# Designing a minibinder for a carboxypeptidase regulatory-like domain-containing protein

The target is a carboxypeptidase regulatory-like domain-containing protein from Acidobacteriota.

Target sequence: MITGYNTDVRHGNRVFHVQTEDKGLANPKIETLIYVGGEILDSYRGTYEDLMAEHPVPEGAIQARMDDQHKAVIRDIKNGKYDVTPADPSLAEQSVFNDRPLDQAILEYLQQEGDTDTLELVLDEPMVPKFGEPFQVRIRARLCVSQAPVAGAEVTVRLMSSLKKAGSLAAGRTDAEGAFSVQVDLPPSQPGHLALQVSCASEFGNDEVRALITA

Starting binder sequence: NFDFFLEDLRERAENRTPAQALRYLYRQYRRFIEEYFAHYPDASPEVQFEAEQFFKEFRALMRRVLLEYLSQ

Computed backbone of the complex, before any changes:
Amino acid sequence: MITGYNTDVRHGNRVFHVQTEDKGLANPKIETLIYVGGEILDSYRGTYEDLMAEHPVPEGAIQARMDDQHKAVIRDIKNGKYDVTPADPSLAEQSVFNDRPLDQAILEYLQQEGDTDTLELVLDEPMVPKFGEPFQVRIRARLCVSQAPVAGAEVTVRLMSSLKKAGSLAAGRTDAEGAFSVQVDLPPSQPGHLALQVSCASEFGNDEVRALITA
Amino acid sequence: NFDFFLEDLRERAENRTPAQALRYLYRQYRRFIEEYFAHYPDASPEVQFEAEQFFKEFRALMRRVLLEYLSQ
Repeated sequence: MITGYNTDVRHGNRVFHVQTEDKGLANPKIETLIYVGGEILDSYRGTYEDLMAEHPVPEGAIQARMDDQHKAVIRDIKNGKYDVTPADPSLAEQSVFNDRPLDQAILEYLQQEGDTDTLELVLDEPMVPKFGEPFQVRIRARLCVSQAPVAGAEVTVRLMSSLKKAGSLAAGRTDAEGAFSVQVDLPPSQPGHLALQVSCASEFGNDEVRALITA
Repeated sequence: NFDFFLEDLRERAENRTPAQALRYLYRQYRRFIEEYFAHYPDASPEVQFEAEQFFKEFRALMRRVLLEYLSQ
């Protein structure tokens, strides 16, 4: 009946998803859920049972109450209600060990360090190299925050093997738009696993992309 | 097995601060997951077992670097 609210709130190194919804006239409650990393952090429930006595039911008043509740939760987040205090390192350890996926724990701590504008490689198409066929390597180098191209970065294309020492297939530098492209000849099928690795190095850091070579 | 990737990843991470190493390894981890599901949607039991061991070891590497980062 009444449209709910959804707001992403950036505070500190976390993004909170705040969702407020009306549970309907059969259950005249307004529920706000707070999520971080896909897990519910907290919930609030308000009621509008007092408004149910009016005829017709005042949808405008219900909407206003939802708005007030939604904004109050956002204000609490911005005021630090859910901040992790630095004086309790056992809570930080608990978060890493108990129920947080490793992915979320890593992202949380990296966000605490802040964003550094480092080299990243971008593939416009997935690499699908096949045994015994020529393969066109196409990559772009850019800075991960600003998205600026990285010209003159050193590129090495290597053949990685589970059974043999890695060998170089090609080398070069990215152009003014951060692009690098080369065709390489891939060996025939052989025992073990083979992969194509494209490495890029610059004053802004290093990055690599990889693909297994298949039939 | 996929262990040759882990040796290369460990070497490349060693020349960075723990925070830089963790950011690098996480980016690589996400890429390996995407590539695995793109190339092996119907993996044989042997390939699936090798991949699961690889990702388990990769997560262990990231966990060690995270702990080193937290200790500084």

Every structure and outcome here is a model's prediction, not an experimental measurement.

## Trial 1: F5->E and L22->V

Problem: How do the binder substitutions F5->E and L22->V look for predicted binding?

Solution: Very poor; predicted binding deteriorates sharply. In the parent sequence, F5 in helix 1 rests against target A195, R210 and L212, while L22 in helix 2 meets target I106. The variant cannot be placed reliably on the target, so its contacts are unknown. A charge beside nonpolar residues and a shorter side chain could both contribute.

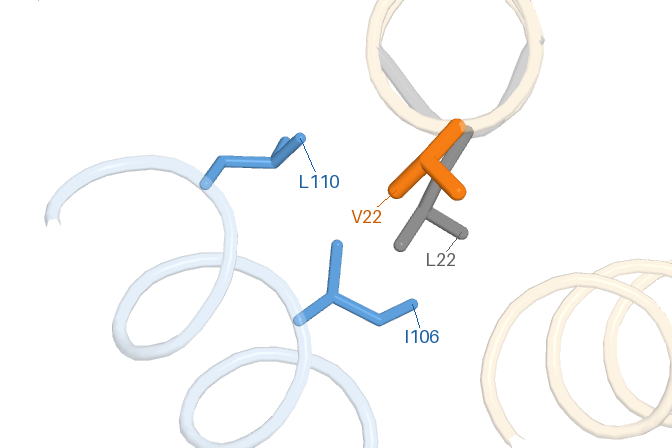
L22->V near target I106 and L110, with the old side chain gray, the new one orange and target residues blue. Only one of the repeated predictions is pictured each time, with dashes for its possible hydrogen bonds; only those that persist from model to model count as bonds in the text.

## Trial 2: F2->L, A19->E, R27->M and R59->N

Problem: Hypothetically, would F2->L, A19->E, R27->M and R59->N make this binder worse or better?

Solution: Much worse, by prediction. Originally, F2 touches target H193 and L212, A19 touches target E113, and R59 touches target L102. Binder R27 forms a salt bridge with target D207 and a hydrogen bond to the L119 backbone. No dependable binding arrangement emerges for the variant. Methionine cannot keep that salt bridge, and E19 may repel target E113.

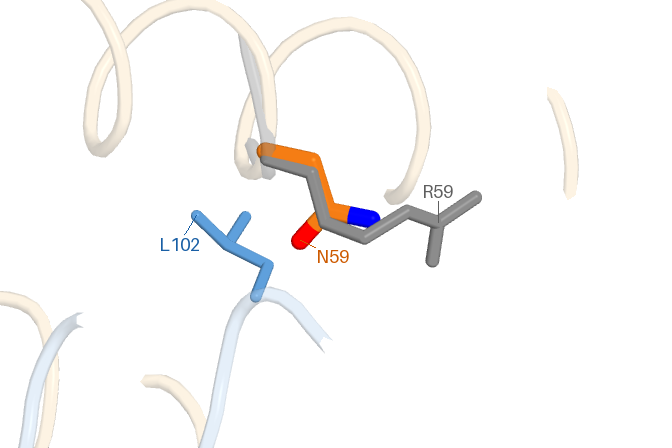
R59->N near target L102.

## Trial 3: F4->M and F32->Y

Problem: I'm tempted to drop F4->M with F32->Y from the panel. Would that mean missing a better binder?

Solution: No, drop it; predicted binding declines. In helix 1, F4 covers target M160, S161, S162 and H193, whereas M4 leaves M160 and reaches L194 and A195. Binder Y32 retains the contact with target R210 and adds a hydrogen bond to it. Elsewhere, binder D8 loses its salt bridge to target R158, and binder R23 and R27 each lose a hydrogen bond to the target backbone. These losses may outweigh the gains.

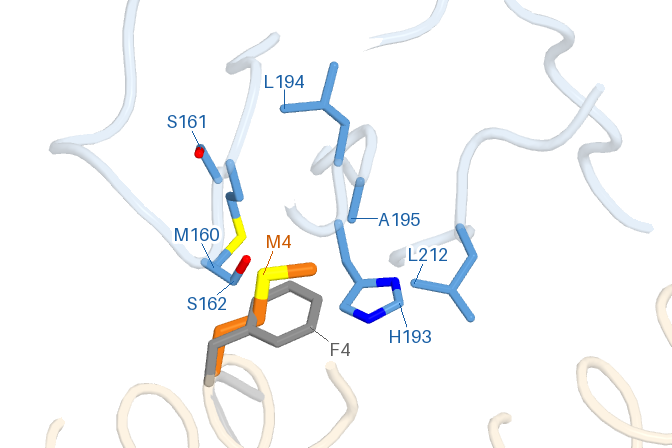
F4->M among target M160, S161, S162, H193, L194 and A195.

## Trial 4: L9->A, F32->A, E35->P and H39->E

Problem: Is the combination of L9->A, F32->A, E35->P and H39->E neutral for binding?

Solution: No, it is predicted to be very detrimental. Binder L9 and F32 originally lean on target R210, E35 grazes target R210 and A211, and H39 hydrogen-bonds to the target's M127 backbone. The variant has no trustworthy modelled position. The alanines remove bulk around R210, and proline, which cannot donate a backbone hydrogen bond, may distort helix 2.

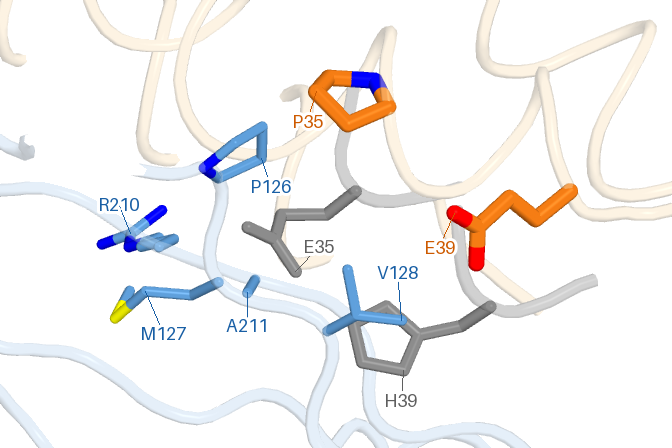
E35->P and H39->E near target M127, R210 and A211.

## Trial 5: F4->P, D8->R, L22->Q and E35->Q

Problem: What would you expect F4->P, D8->R, L22->Q and E35->Q to do to binding strength, if anything?

Solution: Probably weaken it greatly. The model finds no convincing way to seat this variant. Binder D8 normally pairs with target R158 and R210, so an arginine there likely turns attraction into repulsion. The variant also gives up the F4 ring beside target M160 and the nonpolar L22 beside target I106, while E35 has only glancing contacts to lose.

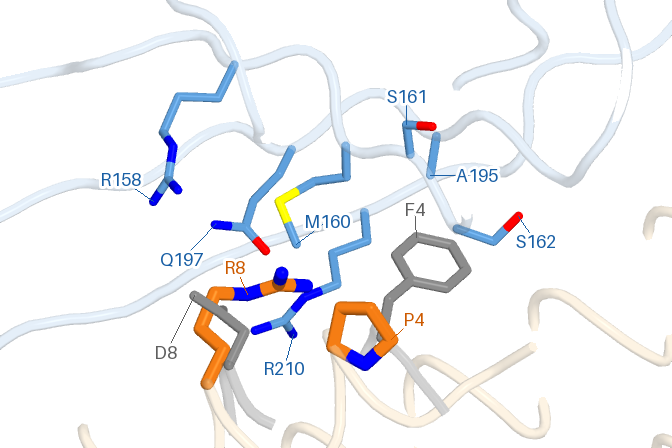
F4->P and D8->R near target R158, M160, S162 and R210.

## Trial 6: N1->S and E34->Q

Problem: Statement: N1->S with E34->Q would impair recognition of the target. True?

Solution: Not true; predicted recognition improves greatly. The backbone of terminal N1 hydrogen-bonds to target H193, whereas S1 only brushes target S162 and H193. Position 34, in helix 2, has no lasting target contact as either residue. The binder shifts on the target, but these local contacts do not explain the gain. Both substitutions carry forward into the new parent sequence.

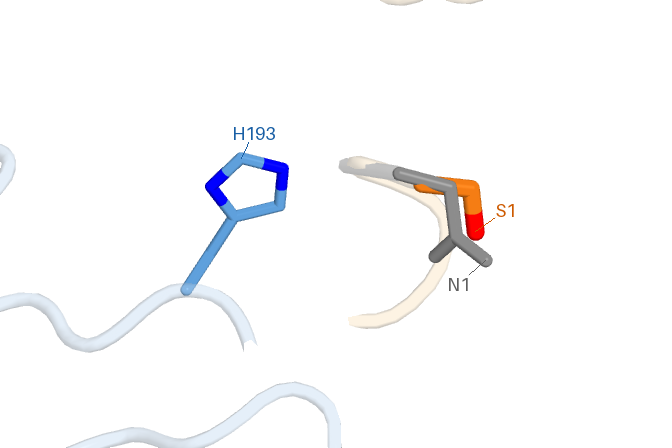
N1->S near target H193.

## Trial 7: F5->Y and Y26->P

Problem: How do F5->Y and Y26->P look for predicted binding?

Solution: Poor; it deteriorates. Binder Y5 keeps the contacts F5 makes with target M160, A195 and R210, but loses L212. In helix 2, Y26 spans target I106, L107 and L110, while P26 reaches only I106. The binder moves, and its R59 and L66 part from target L102 and Y109. Proline may both uncover this nonpolar surface and bend the helix.

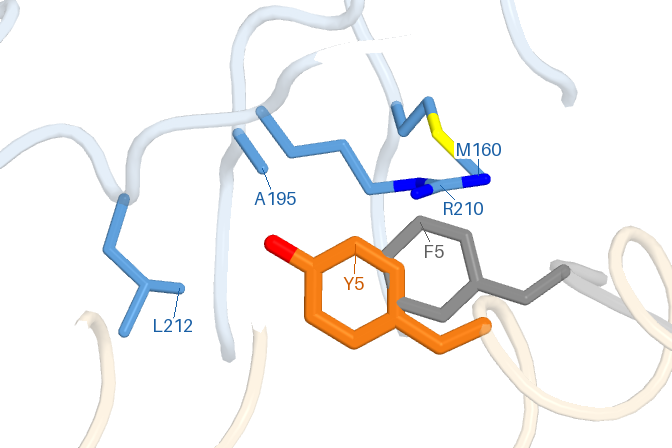
F5->Y among target M160, A195, R210 and L212.

## Trial 8: L9->Y and A19->S

Problem: Hypothetically, would L9->Y and A19->S make the binder worse or better?

Solution: Far worse, the model predicts. Binder L9 only skims target R210, whereas Y9 lies against it and hydrogen-bonds to it. Position 19 trades a faint contact with target Y109 for one with L110. As the binder shifts, its F5 and D8 leave target M160, and its R12 loses a hydrogen bond to target S199. The bulkier tyrosine may displace helix 1.

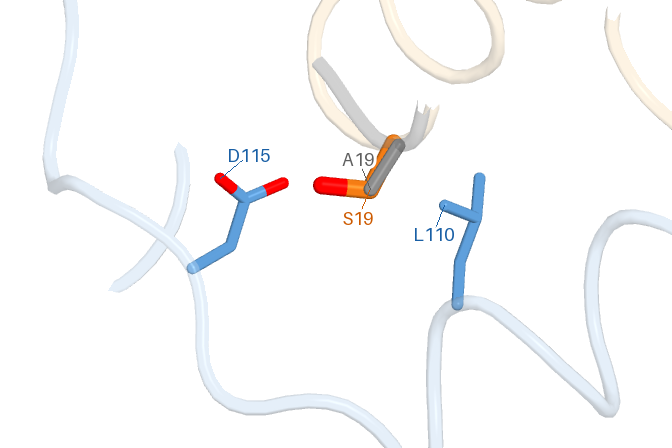
A19->S near target L110 and D115.

## Trial 9: F4->L, A19->G, R27->S and P41->G

Problem: Would dropping the variant with F4->L, A19->G, R27->S and P41->G mean missing a better binder?

Solution: No; predicted binding declines steeply. In a shifted arrangement, L4 meets target S162, L163 and K164, abandoning the M160, H193 and A195 contacts of F4. Binder S27 loses the arginine's bonds to target D207 and the L119 backbone. G19 loses a light touch on target Y109, and position 41 has no steady target contact either way. The losses at 4 and 27 are the likeliest causes.

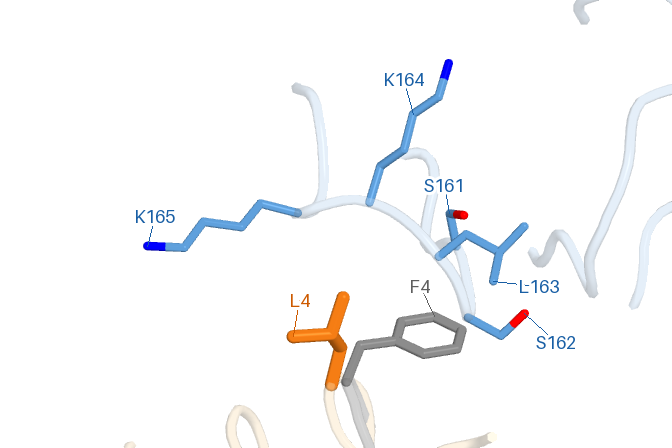
F4->L near target S162, L163 and K164.

## Trial 10: F4->H, Q34->L, Y36->L and F55->I

Problem: Are F4->H, Q34->L, Y36->L and F55->I together a neutral change?

Solution: No, they are strongly detrimental to predicted binding. Binder H4 reaches only target S162 and L163, and L34 stays clear of the target. Position 36 moves from target A211 and L212 to F97, which binder I55 also newly touches. The shift separates binder F2 and F5 from target L212. Contact with F97 apparently cannot offset these losses near the binder's N-terminus.

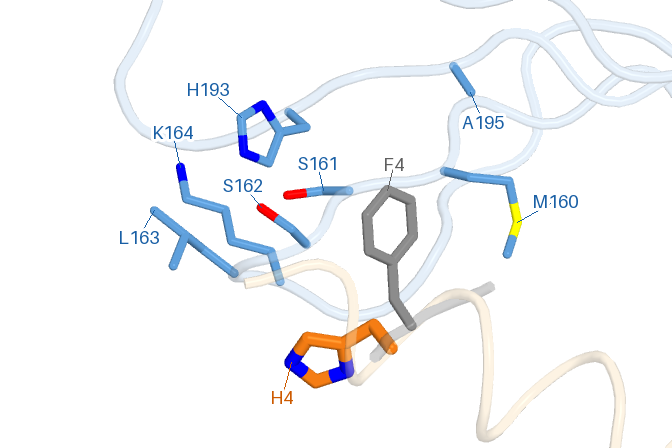
F4->H near target M160, S162, L163 and H193.

## Trial 11: F4->I and I33->V

Problem: Kindly tell me what you expect F4->I and I33->V to do to binding strength.

Solution: Probably weaken it severely. Binder I4 keeps target M160 and S162 but loses S161, H193 and A195. Neither residue at 33 steadily contacts the target. The binder repositions, gaining contacts with target F97 while its F2 leaves target H193. Branched isoleucine seems a poor replacement for a broad, flat ring, although V33 could also alter the binder's own packing.

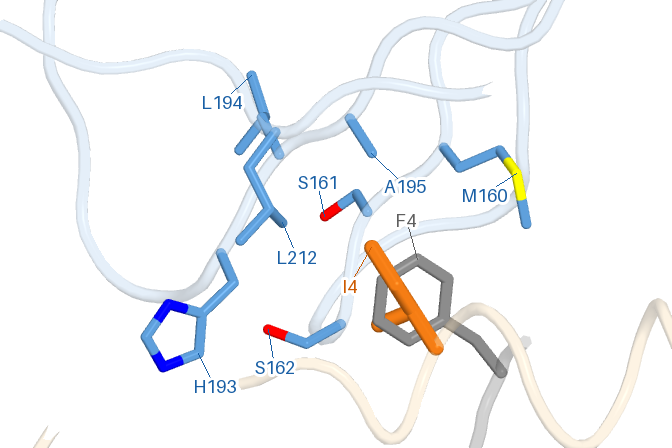
F4->I near target M160, S161, S162, H193 and A195.

## Trial 12: F4->G and A19->S

Problem: Statement: F4->G with A19->S would impair recognition of the target. True?

Solution: True; predicted recognition is badly impaired. Binder G4 replaces all the ring's contacts with a backbone hydrogen bond to target S162. Binder S19 hydrogen-bonds to target Y109, which A19 only grazes. The binder shifts, its F5 leaving target R210 and its R27 releasing the target's L119 backbone. The new polar bonds apparently do not replace the lost aromatic surface.

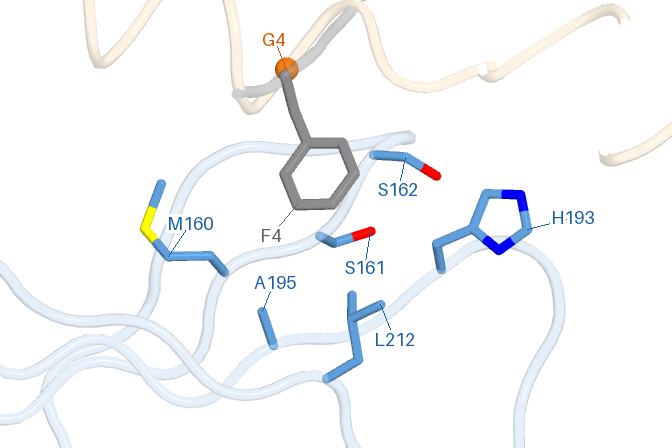
F4->G near target M160, S162, H193 and A195.

## Trial 13: R16->M, Y26->R, R31->N and E52->R

Problem: How do R16->M, Y26->R, R31->N and E52->R look for predicted binding?

Solution: Very poor; it falls sharply, and the binder shifts. R26 gains a salt bridge to target D103 but loses L110. R52, unlike the glutamate it replaces, engages target E93, V96 and F97. However, M16 loses a hydrogen bond to the target's N206 backbone. Binder R31 bridges to target D207, touches V209 and bonds to the L121 and E208 backbones, whereas the shorter N31 merely brushes E208. Losing that network may dominate.

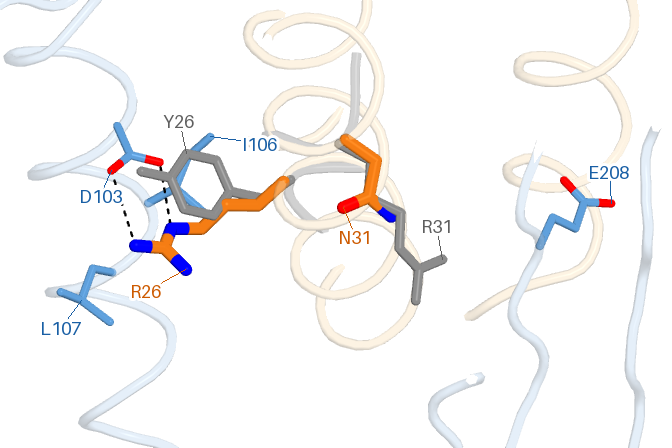
Y26->R and R31->N near target D103, I106, L107 and E208.

## Trial 14: Y29->F, F55->W, R63->K and Y69->W

Problem: Hypothetically, would Y29->F, F55->W, R63->K and Y69->W make the binder worse or better?

Solution: Neither; predicted binding is about the same. F29 loses a faint contact with target D103, and position 55 remains without a steady target partner. In helix 3, K63 keeps target L102 but loses the salt bridge to D99. W69 retains target Y109 and E113, exchanging a hydrogen bond to E113 for contact with L110. These conservative changes may be minor or may cancel, and none carries forward.

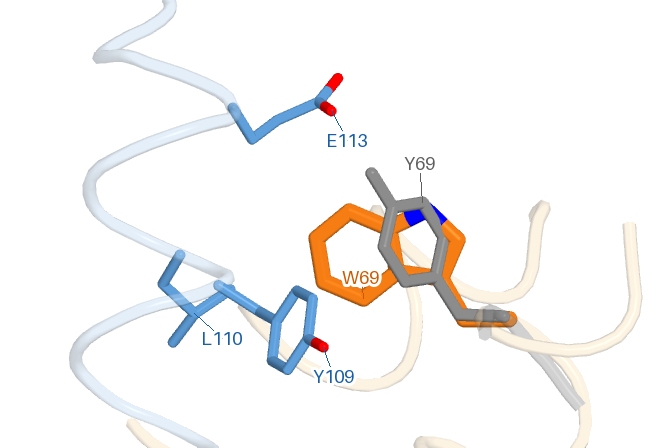
Y69->W near target Y109, L110 and E113.

## Trial 15: F5->I, E35->I, E52->R and Y69->A

Problem: Would dropping the variant with F5->I, E35->I, E52->R and Y69->A mean missing a better binder?

Solution: Yes, keep it; it is predicted to bind better. Binder I5 retains only a light touch on target R210, but I35 now meets target L212, where E35 only grazed L123. A69 keeps target Y109 and gives up E113. In helix 3, R52 forms a salt bridge with target E93 and lies against V96 and F97. As the binder shifts, its Y36 also reaches target F97 and its R59 bonds to the target's V96 backbone. This added coverage may explain the gain, though R52 makes the same contacts in trial 13 without rescuing that variant. All four substitutions carry forward.

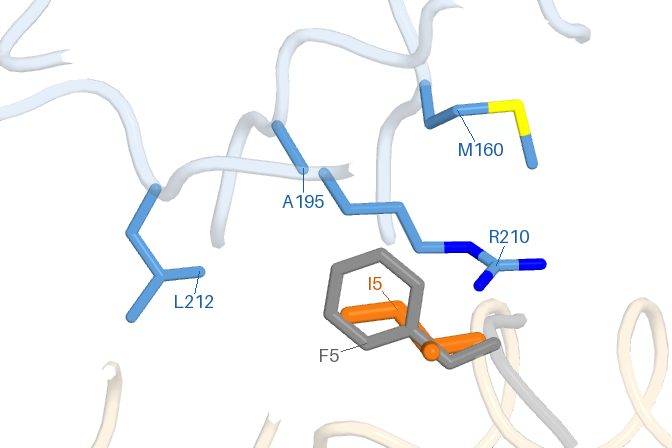
F5->I near target M160, A195, R210 and L212.

## The resulting design

The best design combines N1->S, F5->I, E34->Q, E35->I, E52->R and Y69->A. It is predicted to bind far better than the starting binder, with a confidently modelled interface.

Final binder sequence: SFDFILEDLRERAENRTPAQALRYLYRQYRRFIQIYFAHYPDASPEVQFEARQFFKEFRALMRRVLLEALSQ

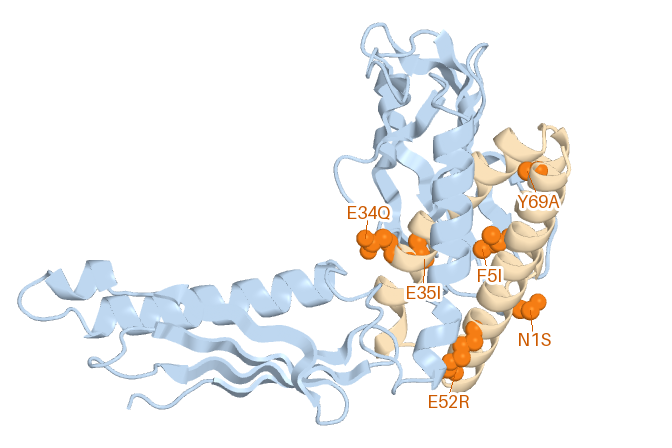
The whole final complex, with the target pale blue, the binder pale orange and side chains that differ from the start as orange spheres.

## What this target wants from a binder

No substitution is tested alone, so individual preferences are inferences.

The predictions favor phenylalanine at binder position 4, against target M160, S161, S162 and H193; every variant replacing it fares worse. The ring at position 5 is dispensable, at least when I35 joins F2 in covering target L212.

Along the target's D207 to R210 strand, they favor complementary charges and hydrogen bonds: binder D8 for R210, R12 and Y24 for E208, and R27, Q28 and R31 for D207.

On the target's helices, they favor large side chains with nonpolar surface: binder L22, Y26 and M62 against I106, L66 against Y109, and Y36 and F55 against F97. Binder R52 and R63 add salt bridges to target E93 and D99, while position 69 can be small.

They disfavor variants that put proline into these helices, reverse the charge of D8, or replace R27 or R31 with neutral residues. An extra hydrogen bond is no guarantee of better predicted binding when established contacts are lost.